Client: The target is the HTH crp-type domain of the anaerobic regulatory protein from Aggregatibacter actinomycetemcomitans: MNAEERLAAFIYNLSQRYSARGFSAREFRLTMTRGDIGNYLGLTVETISRLLGRFQKLGVLSVQGKYITINNMA

The starting antibody Fv, numbered sequentially along each chain, is: VH: EVQLVESGGGLVQPGGSLRLSCAASGFTLGDLDMNWVRQAPGKGLEWVGEINPKLFLGTTHYAESVKGRFTISRDDSKNSLYLQMNSLKTEDTAVYYCARGGPNPPRGGGGTEEYVPWGQGTTVTVSS VL: DIVMTQTPLSLSVTPGQPASISCKSSQSLYILSGRNPLNWVLQKPGQSPQRLIYEASNRLSGVPDRFSGSGSGTDFTLKISRVEAEDVGVYYCMQDLYYPTFGQGTKLEIK

A model of the two together, with the target as the first chain:
Amino acid sequence: MNAEERLAAFIYNLSQRYSARGFSAREFRLTMTRGDIGNYLGLTVETISRLLGRFQKLGVLSVQGKYITINNMA
Amino acid sequence: EVQLVESGGGLVQPGGSLRLSCAASGFTLGDLDMNWVRQAPGKGLEWVGEINPKLFLGTTHYAESVKGRFTISRDDSKNSLYLQMNSLKTEDTAVYYCARGGPNPPRGGGGTEEYVPWGQGTTVTVSS
Amino acid sequence: DIVMTQTPLSLSVTPGQPASISCKSSQSLYILSGRNPLNWVLQKPGQSPQRLIYEASNRLSGVPDRFSGSGSGTDFTLKISRVEAEDVGVYYCMQDLYYPTFGQGTKLEIK
Repeated sequence: MNAEERLAAFIYNLSQRYSARGFSAREFRLTMTRGDIGNYLGLTVETISRLLGRFQKLGVLSVQGKYITINNMA
Repeated sequence: EVQLVESGGGLVQPGGSLRLSCAASGFTLGDLDMNWVRQAPGKGLEWVGEINPKLFLGTTHYAESVKGRFTISRDDSKNSLYLQMNSLKTEDTAVYYCARGGPNPPRGGGGTEEYVPWGQGTTVTVSS
Repeated sequence: DIVMTQTPLSLSVTPGQPASISCKSSQSLYILSGRNPLNWVLQKPGQSPQRLIYEASNRLSGVPDRFSGSGSGTDFTLKISRVEAEDVGVYYCMQDLYYPTFGQGTKLEIK
């Protein structure tokens, strides 16, 4: 499973966990730093940052502080 | 009833250590971001650090003024939050509060932010 | 860090008169969804802090409707339409877009 797939699955799982609690699946707080996410996924901070930047350039999601907005749920 | 109760404060000399506790009832601590916030005498509120939910592996983050000296932990079996304070300085003198971190965006049917009141605080005095 | 600046730092108000407190952030708090994670917290004398307003303008349950929050981006305001004696205390703005930071506080007194 490649790095992009691991990060996407991680964000999707968080989205589903929030939805299961009755909160938005499209906008939620992600309080882990990029370093924390990298440690969890076995990826470097540089890889996490590059992939998040790519997702944002593609318009799939936006990151502002600790908030993630998923723009492409279709 | 939803409640947070801090304890463990006291008088300690510079360089000493102290462990604060925060007992939660009426909700599960491990499901929420939790913060320690302090207030020095006659001063405003200052964020000390946070512990993230179990979903985020309980990662911790600290204000620069306490990094390397303070450690936040959680015991899920006791539904309790802890602040271990080492190498204490006189500027650490404050009332220490535990508080819920910010919640997530509003939902359709369930509407509003879940309220968790701040605890009463516990006083730490660091003096020679 | 996001610096929160409150004005005024002290406010003395005749009962029944309005009060207004400004909070400015060093960075925009605006999230593309239209939300601003800006909170107003009141600490009454001898008590723990209590949150009044979340996301700039939403009152928590039990907060009287004479309290209203407004603003977006970097500029936020808390208004009390008719100050009552029970409103005395120190008001803090606090952002939680990132690691929380607080304004310096505004002490509200009855004159």

Consultant: Every structure and outcome here is a computed prediction, not a measurement.

Client: What does light-chain tyrosine 98 to glutamate do?

Consultant: Predicted binding is about the same. In CDR-L3, Glu98 hydrogen-bonds through its backbone to target Lys66. The start has no reliable pose for comparing contacts, and it remains the working design.

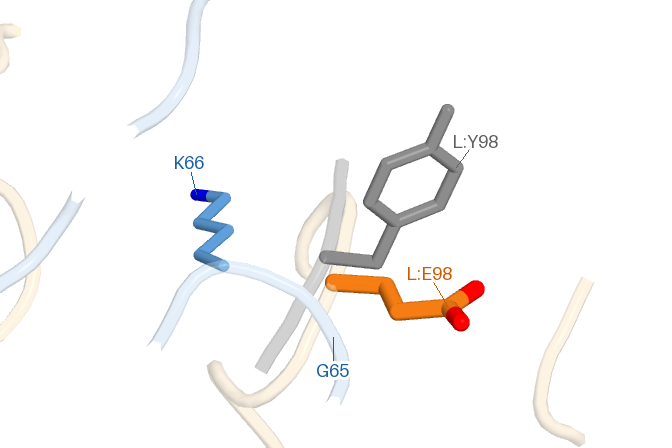
Light-chain tyrosine 98 to glutamate near target Gly65 and Lys66, with the old side chain gray, the new orange and target residues blue. Throughout, dashed lines are the polar contacts of just the one model drawn; the text goes by what most predictions agree on, which may be fewer bonds.

Client: And heavy-chain asparagine 104 to glycine with light-chain leucine 32 to alanine?

Consultant: The predicted effect is neutral, so neither is kept. Heavy-chain Gly104, in CDR-H3, finds no lasting contact, while the backbone of light-chain Ala32, in CDR-L1, hydrogen-bonds to target Gln64.

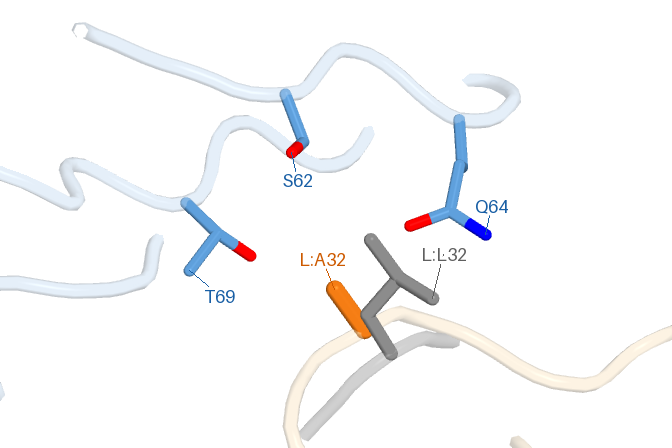
Light-chain leucine 32 to alanine near target Ser62, Gln64 and Thr69.

Client: What about heavy-chain aspartate 33 to glutamate with light-chain aspartate 96 to threonine?

Consultant: The pair is predicted to improve binding and enters the working design. A defined pose emerges: heavy-chain Glu33, in CDR-H1, lies against target Arg29 and Thr31 and forms a salt bridge with the arginine. Light-chain Thr96, in CDR-L3, hydrogen-bonds to that arginine through its backbone. Glutamate's extra carbon may bring its charge within reach, but this trial cannot divide the credit.

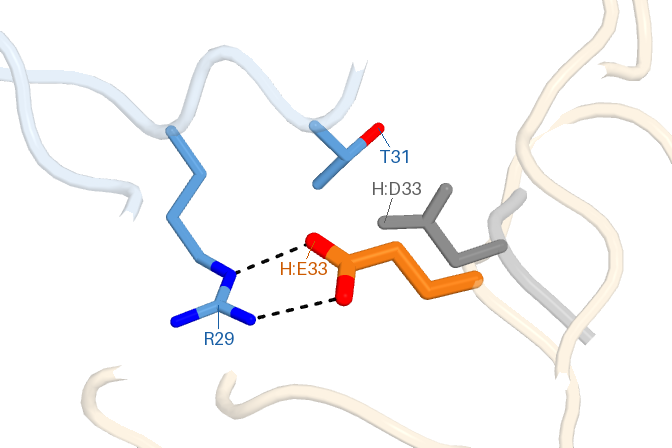
Heavy-chain aspartate 33 to glutamate near target Arg29 and Thr31.

Client: How about heavy-chain glycine 102 to asparagine with light-chain threonine 96 to glutamine?

Consultant: Predicted binding holds level, and neither stays. Heavy-chain Gly102 only grazes target Arg29, whereas asparagine rests against it and hydrogen-bonds to it and to target Tyr67. Light-chain Gln96 keeps threonine's backbone bond. Neighboring CDR-H3 prolines lose packing, which may offset the gains.

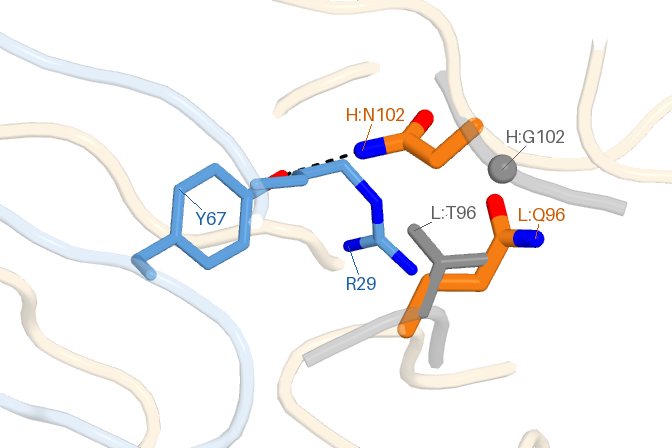
Heavy-chain glycine 102 to asparagine and light-chain threonine 96 to glutamine near target Arg29 and Tyr67.

Client: What of light-chain leucine 32 to alanine alone?

Consultant: No real change is predicted, so leucine stays. Both residues bond to target Gln64 through the backbone, which suggests the side chain matters little.

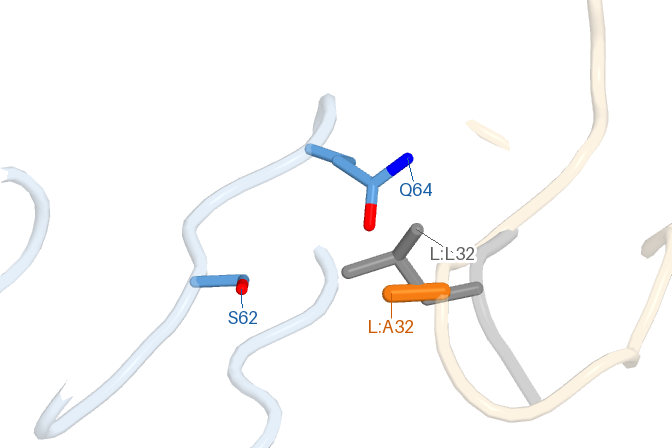
Light-chain leucine 32 to alanine near target Ser62 and Gln64.

Client: And heavy-chain arginine 107 to isoleucine?

Consultant: It is predicted to impair binding and is dropped. In CDR-H3, arginine lies against target Phe23, while isoleucine merely brushes target Tyr67. Heavy-chain Pro105 also leaves that phenylalanine, so reduced packing around the ring may be the cost.

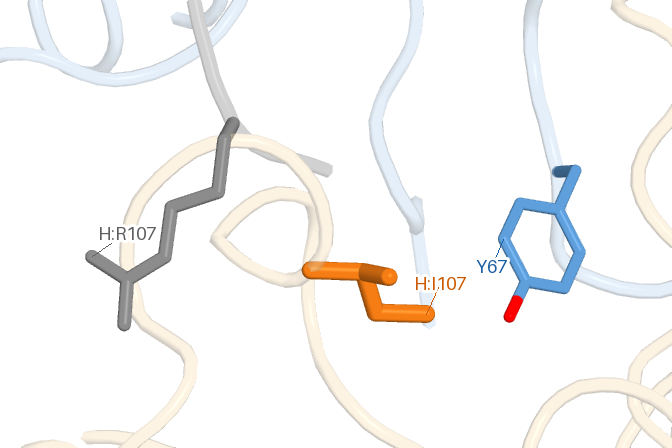
Heavy-chain arginine 107 to isoleucine near target Tyr67, with the old binder overlaid on the new pose.

Client: What does heavy-chain proline 103 to tryptophan do?

Consultant: The predicted effect is neutral, and proline remains. This CDR-H3 position trades packing against target Arg29 for a backbone hydrogen bond to target Tyr67, with no evident packing by the large ring.

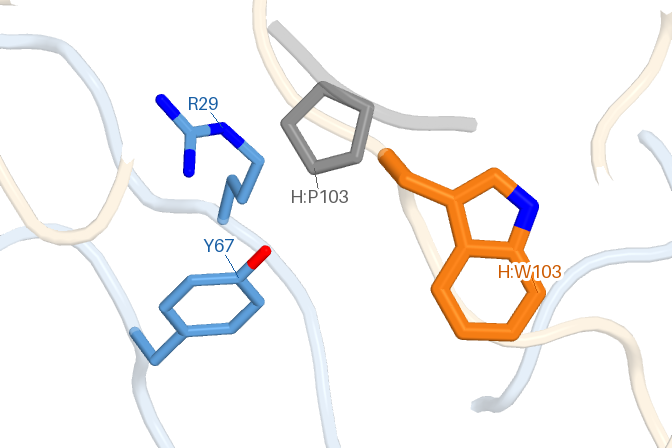
Heavy-chain proline 103 to tryptophan near target Arg29 and Tyr67.

Client: Suppose heavy-chain arginine 107 to isoleucine comes with heavy-chain glycine 108 to serine?

Consultant: Predicted binding is essentially unchanged, so neither is adopted. Here isoleucine retains arginine's contact with target Phe23 and adds packing and a backbone bond with target Gly22. Serine makes no steady contact where glycine made only faint ones. It may offset isoleucine's earlier penalty by reshaping the loop.

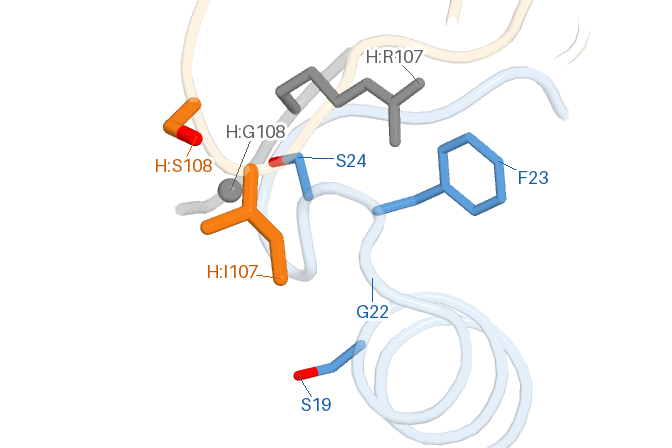
Heavy-chain arginine 107 to isoleucine and glycine 108 to serine near target Ser19, Gly22, Phe23 and Ser24.

Client: And heavy-chain glutamate 33 to tryptophan?

Consultant: This is predicted to destabilize the complex severely, so glutamate stays. Where glutamate paired with target Arg29 and touched target Thr31, tryptophan leaves no reliable pose at all. The site probably needs a negative charge with enough reach, and may lack room for a bulky ring.

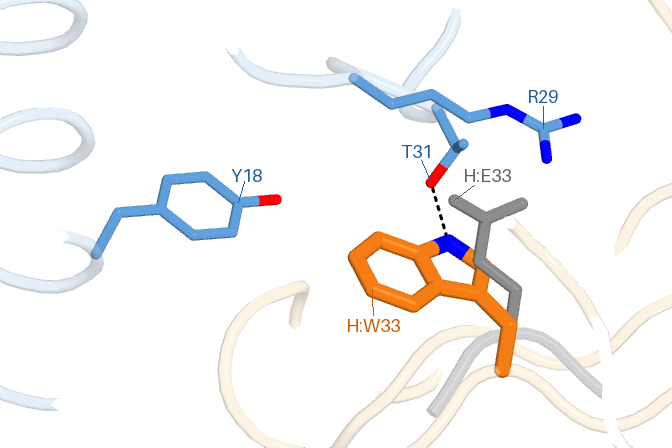
Heavy-chain glutamate 33 to tryptophan near target Tyr18, Arg29 and Thr31.

Client: What about heavy-chain aspartate 31 to tyrosine with heavy-chain asparagine 52 to serine?

Consultant: The predicted effect is negative, and both are discarded. In CDR-H1, tyrosine gains packing and a backbone bond with target Arg21, which aspartate hardly reached. In CDR-H2, serine keeps asparagine's hydrogen bond to target Thr31 but loses its packing. That loss could matter, though either substitution may be responsible.

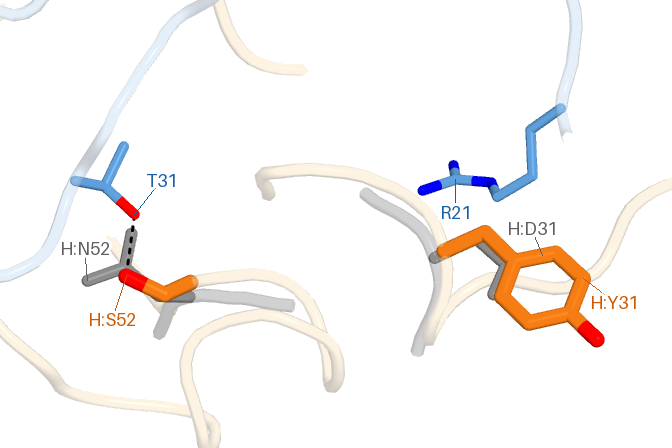
Heavy-chain aspartate 31 to tyrosine and asparagine 52 to serine near target Arg21 and Thr31.

Client: How does heavy-chain phenylalanine 56 to glutamine fare?

Consultant: It is predicted to stabilize the complex and joins the working design. In CDR-H2, phenylalanine sits among target Leu14, Tyr18, Leu30 and Met32. Glutamine preserves most of that packing and adds hydrogen bonds to target Tyr18 and Thr31, and to the target backbone at Arg29, Thr31 and Met32. Its amide apparently satisfies polar groups in this greasy-looking site that a phenyl ring cannot.

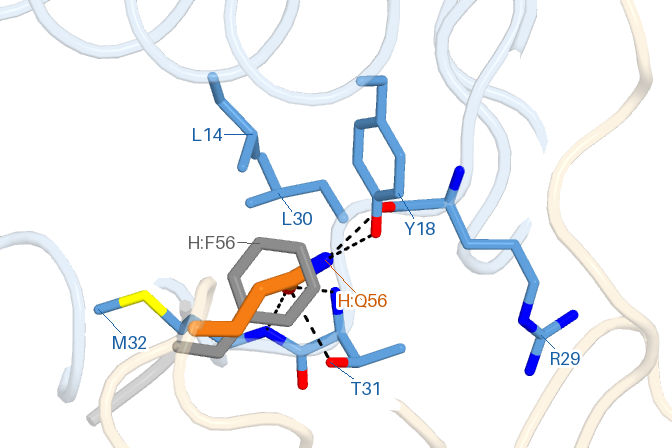
Heavy-chain phenylalanine 56 to glutamine near target Leu14, Tyr18, Arg29, Leu30, Thr31 and Met32.

Client: And heavy-chain leucine 55 to methionine, next door?

Consultant: Predicted binding scarcely moves, so leucine is retained. Both hydrophobic side chains lie along target Arg17, Tyr18 and Arg21. Methionine also reaches target Leu14 and makes a backbone bond to target Arg17, without apparent benefit.

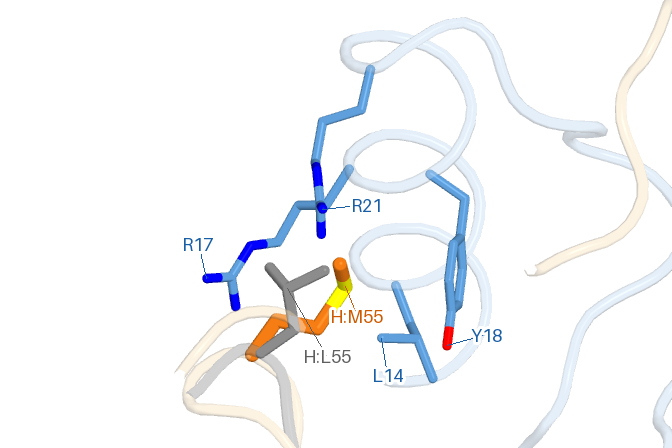
Heavy-chain leucine 55 to methionine near target Leu14, Arg17, Tyr18 and Arg21.

Client: What does heavy-chain arginine 107 to isoleucine do in this working design?

Consultant: Its predicted effect is now neutral, and arginine stays. Both residues rest on target Phe23. Across these trials, isoleucine seems tolerated when the loop maintains that contact.

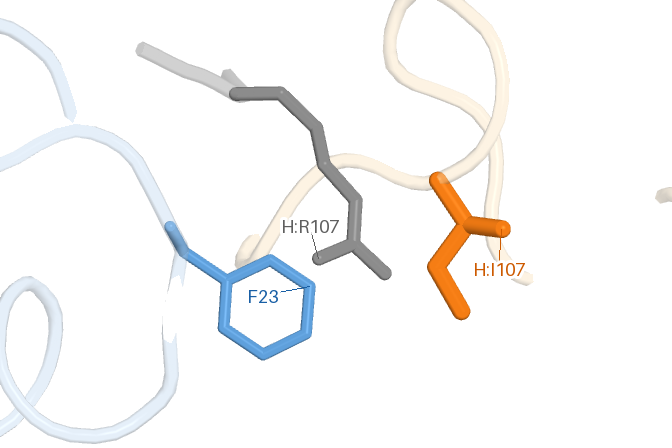
Heavy-chain arginine 107 to isoleucine near target Phe23, with the old binder overlaid on the new pose.

Client: How about heavy-chain glutamate 50 to tyrosine with heavy-chain proline 106 to histidine?

Consultant: Together they are predicted to impair binding, and neither is kept. In CDR-H2, tyrosine gives up glutamate's salt bridge to target Lys66 for packing and a hydrogen bond at target Thr31. In CDR-H3, histidine meets target Phe23 but loses proline's backbone bond to target Ser24 and contact with target Glu27. Either trade could explain the decline.

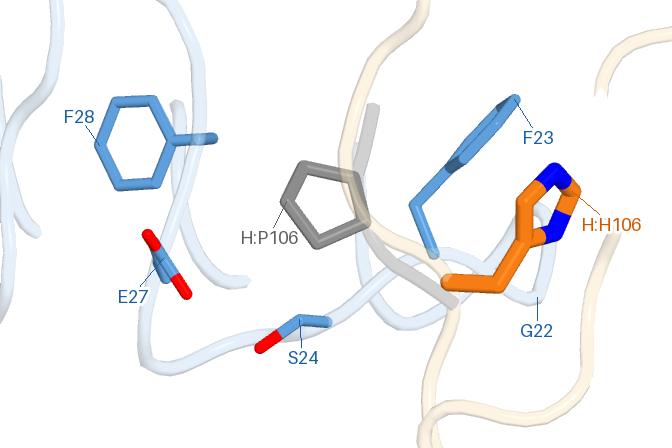
Heavy-chain proline 106 to histidine near target Gly22, Phe23, Ser24, Glu27 and Phe28.

Client: And heavy-chain threonine 59 to arginine with light-chain leucine 97 to asparagine?

Consultant: The complex is predicted to be about as stable, so the working design stands. In CDR-H2, arginine adds a salt bridge to threonine's contact with target Asp36. In CDR-L3, asparagine keeps the backbone bond to target Lys66 but loses leucine's packing against target Gly65 and Tyr67. Gain and loss may cancel.

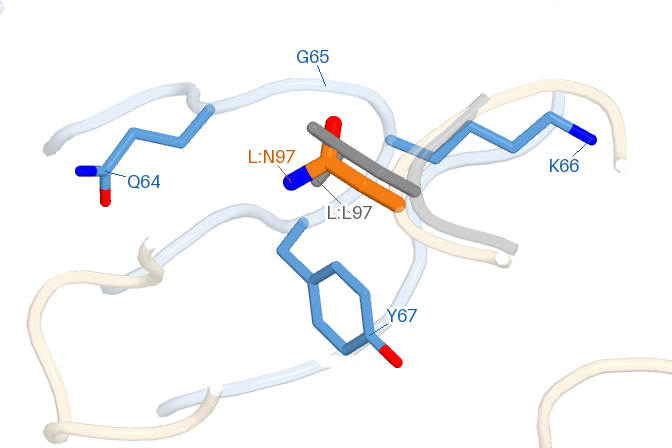
Light-chain leucine 97 to asparagine near target Gln64, Gly65, Lys66 and Tyr67.

Client: What about heavy-chain proline 105 to phenylalanine?

Consultant: The predicted effect is positive, and the substitution is carried forward. In CDR-H3, proline touches target Tyr18 and Phe23. Phenylalanine instead settles against target Glu27, Phe28 and Tyr67, and its backbone bonds to that of target Ser24. Replacing proline frees a backbone NH and loosens the loop, which may help alongside the new packing.

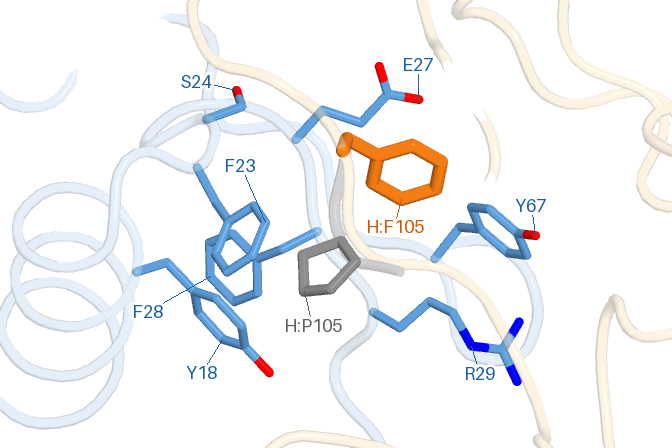
Heavy-chain proline 105 to phenylalanine near target Tyr18, Phe23, Ser24, Glu27, Phe28 and Tyr67.

Client: And heavy-chain phenylalanine 105 to isoleucine?

Consultant: Little difference is predicted, so phenylalanine remains. Isoleucine loses target Phe28 but keeps the bond to target Ser24 and the packing against target Glu27 and Tyr67. An aromatic ring therefore seems unnecessary.

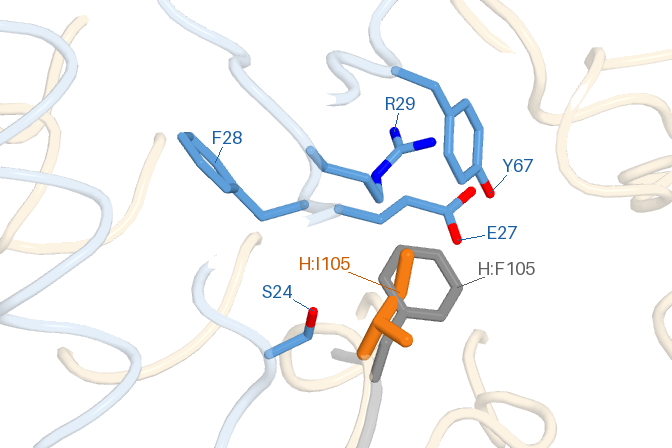
Heavy-chain phenylalanine 105 to isoleucine near target Ser24, Glu27, Phe28, Arg29 and Tyr67.

Client: What does light-chain leucine 97 to phenylalanine do?

Consultant: It leaves predicted binding about level and is not adopted. Contact with target Gly65 and the backbone bond to target Lys66 persist, while other packing shifts from target Tyr67 to Gln64, apparently an even exchange.

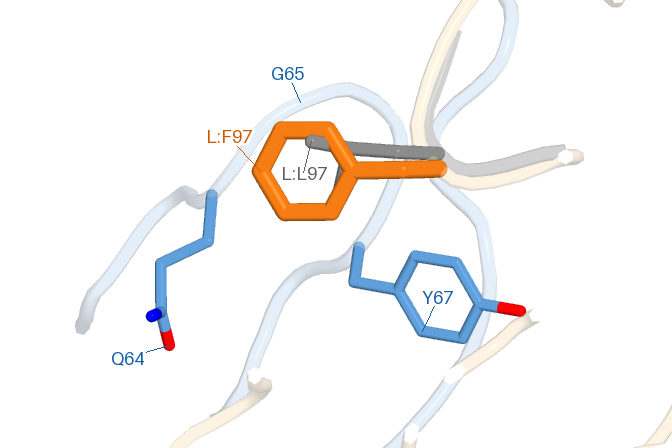
Light-chain leucine 97 to phenylalanine near target Gln64, Gly65 and Tyr67.

Client: Which design is best overall?

Consultant: The working design, which is predicted to bind far better than the start, with a confidently modelled interface. Its heavy-chain substitutions are aspartate 33 to glutamate, phenylalanine 56 to glutamine and proline 105 to phenylalanine, joined by light-chain aspartate 96 to threonine. Its sequence is: VH: EVQLVESGGGLVQPGGSLRLSCAASGFTLGDLEMNWVRQAPGKGLEWVGEINPKLQLGTTHYAESVKGRFTISRDDSKNSLYLQMNSLKTEDTAVYYCARGGPNFPRGGGGTEEYVPWGQGTTVTVSS VL: DIVMTQTPLSLSVTPGQPASISCKSSQSLYILSGRNPLNWVLQKPGQSPQRLIYEASNRLSGVPDRFSGSGSGTDFTLKISRVEAEDVGVYYCMQTLYYPTFGQGTKLEIK

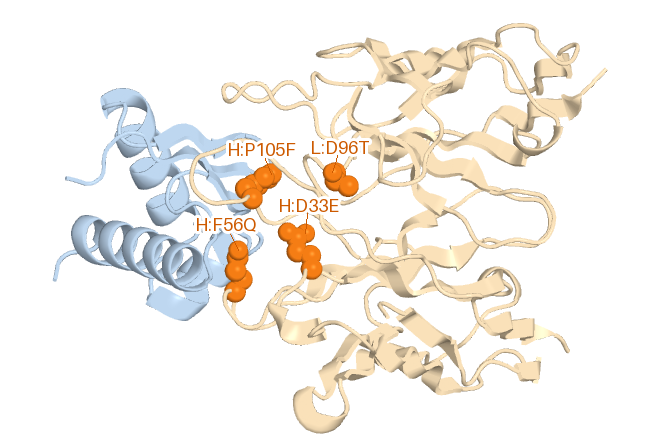
The whole final complex, with the target pale blue, the binder pale orange and side chains that differ from the start as orange spheres.

Client: So what does this target want from a binder?

Consultant: The predictions favor glutamate at heavy-chain 33 to pair with target Arg29, and glutamine at heavy-chain 56 to combine packing with hydrogen bonds along the target's Arg29 to Met32 stretch. At heavy-chain 105 they favor a hydrophobic residue, such as phenylalanine or isoleucine, whose backbone can bond to target Ser24. Light-chain positions 32, 96 and 97 bond through their backbones and appear more tolerant.

They argue against tryptophan at heavy-chain 33, phenylalanine at 56 and proline at 105, and against changes that pull CDR-H3 off target Phe23. Less certainly, since the evidence comes from paired substitutions, they favor keeping heavy-chain Asp31 and Glu50 opposite target Arg21 and Lys66, along with heavy-chain Asn52 and Pro106.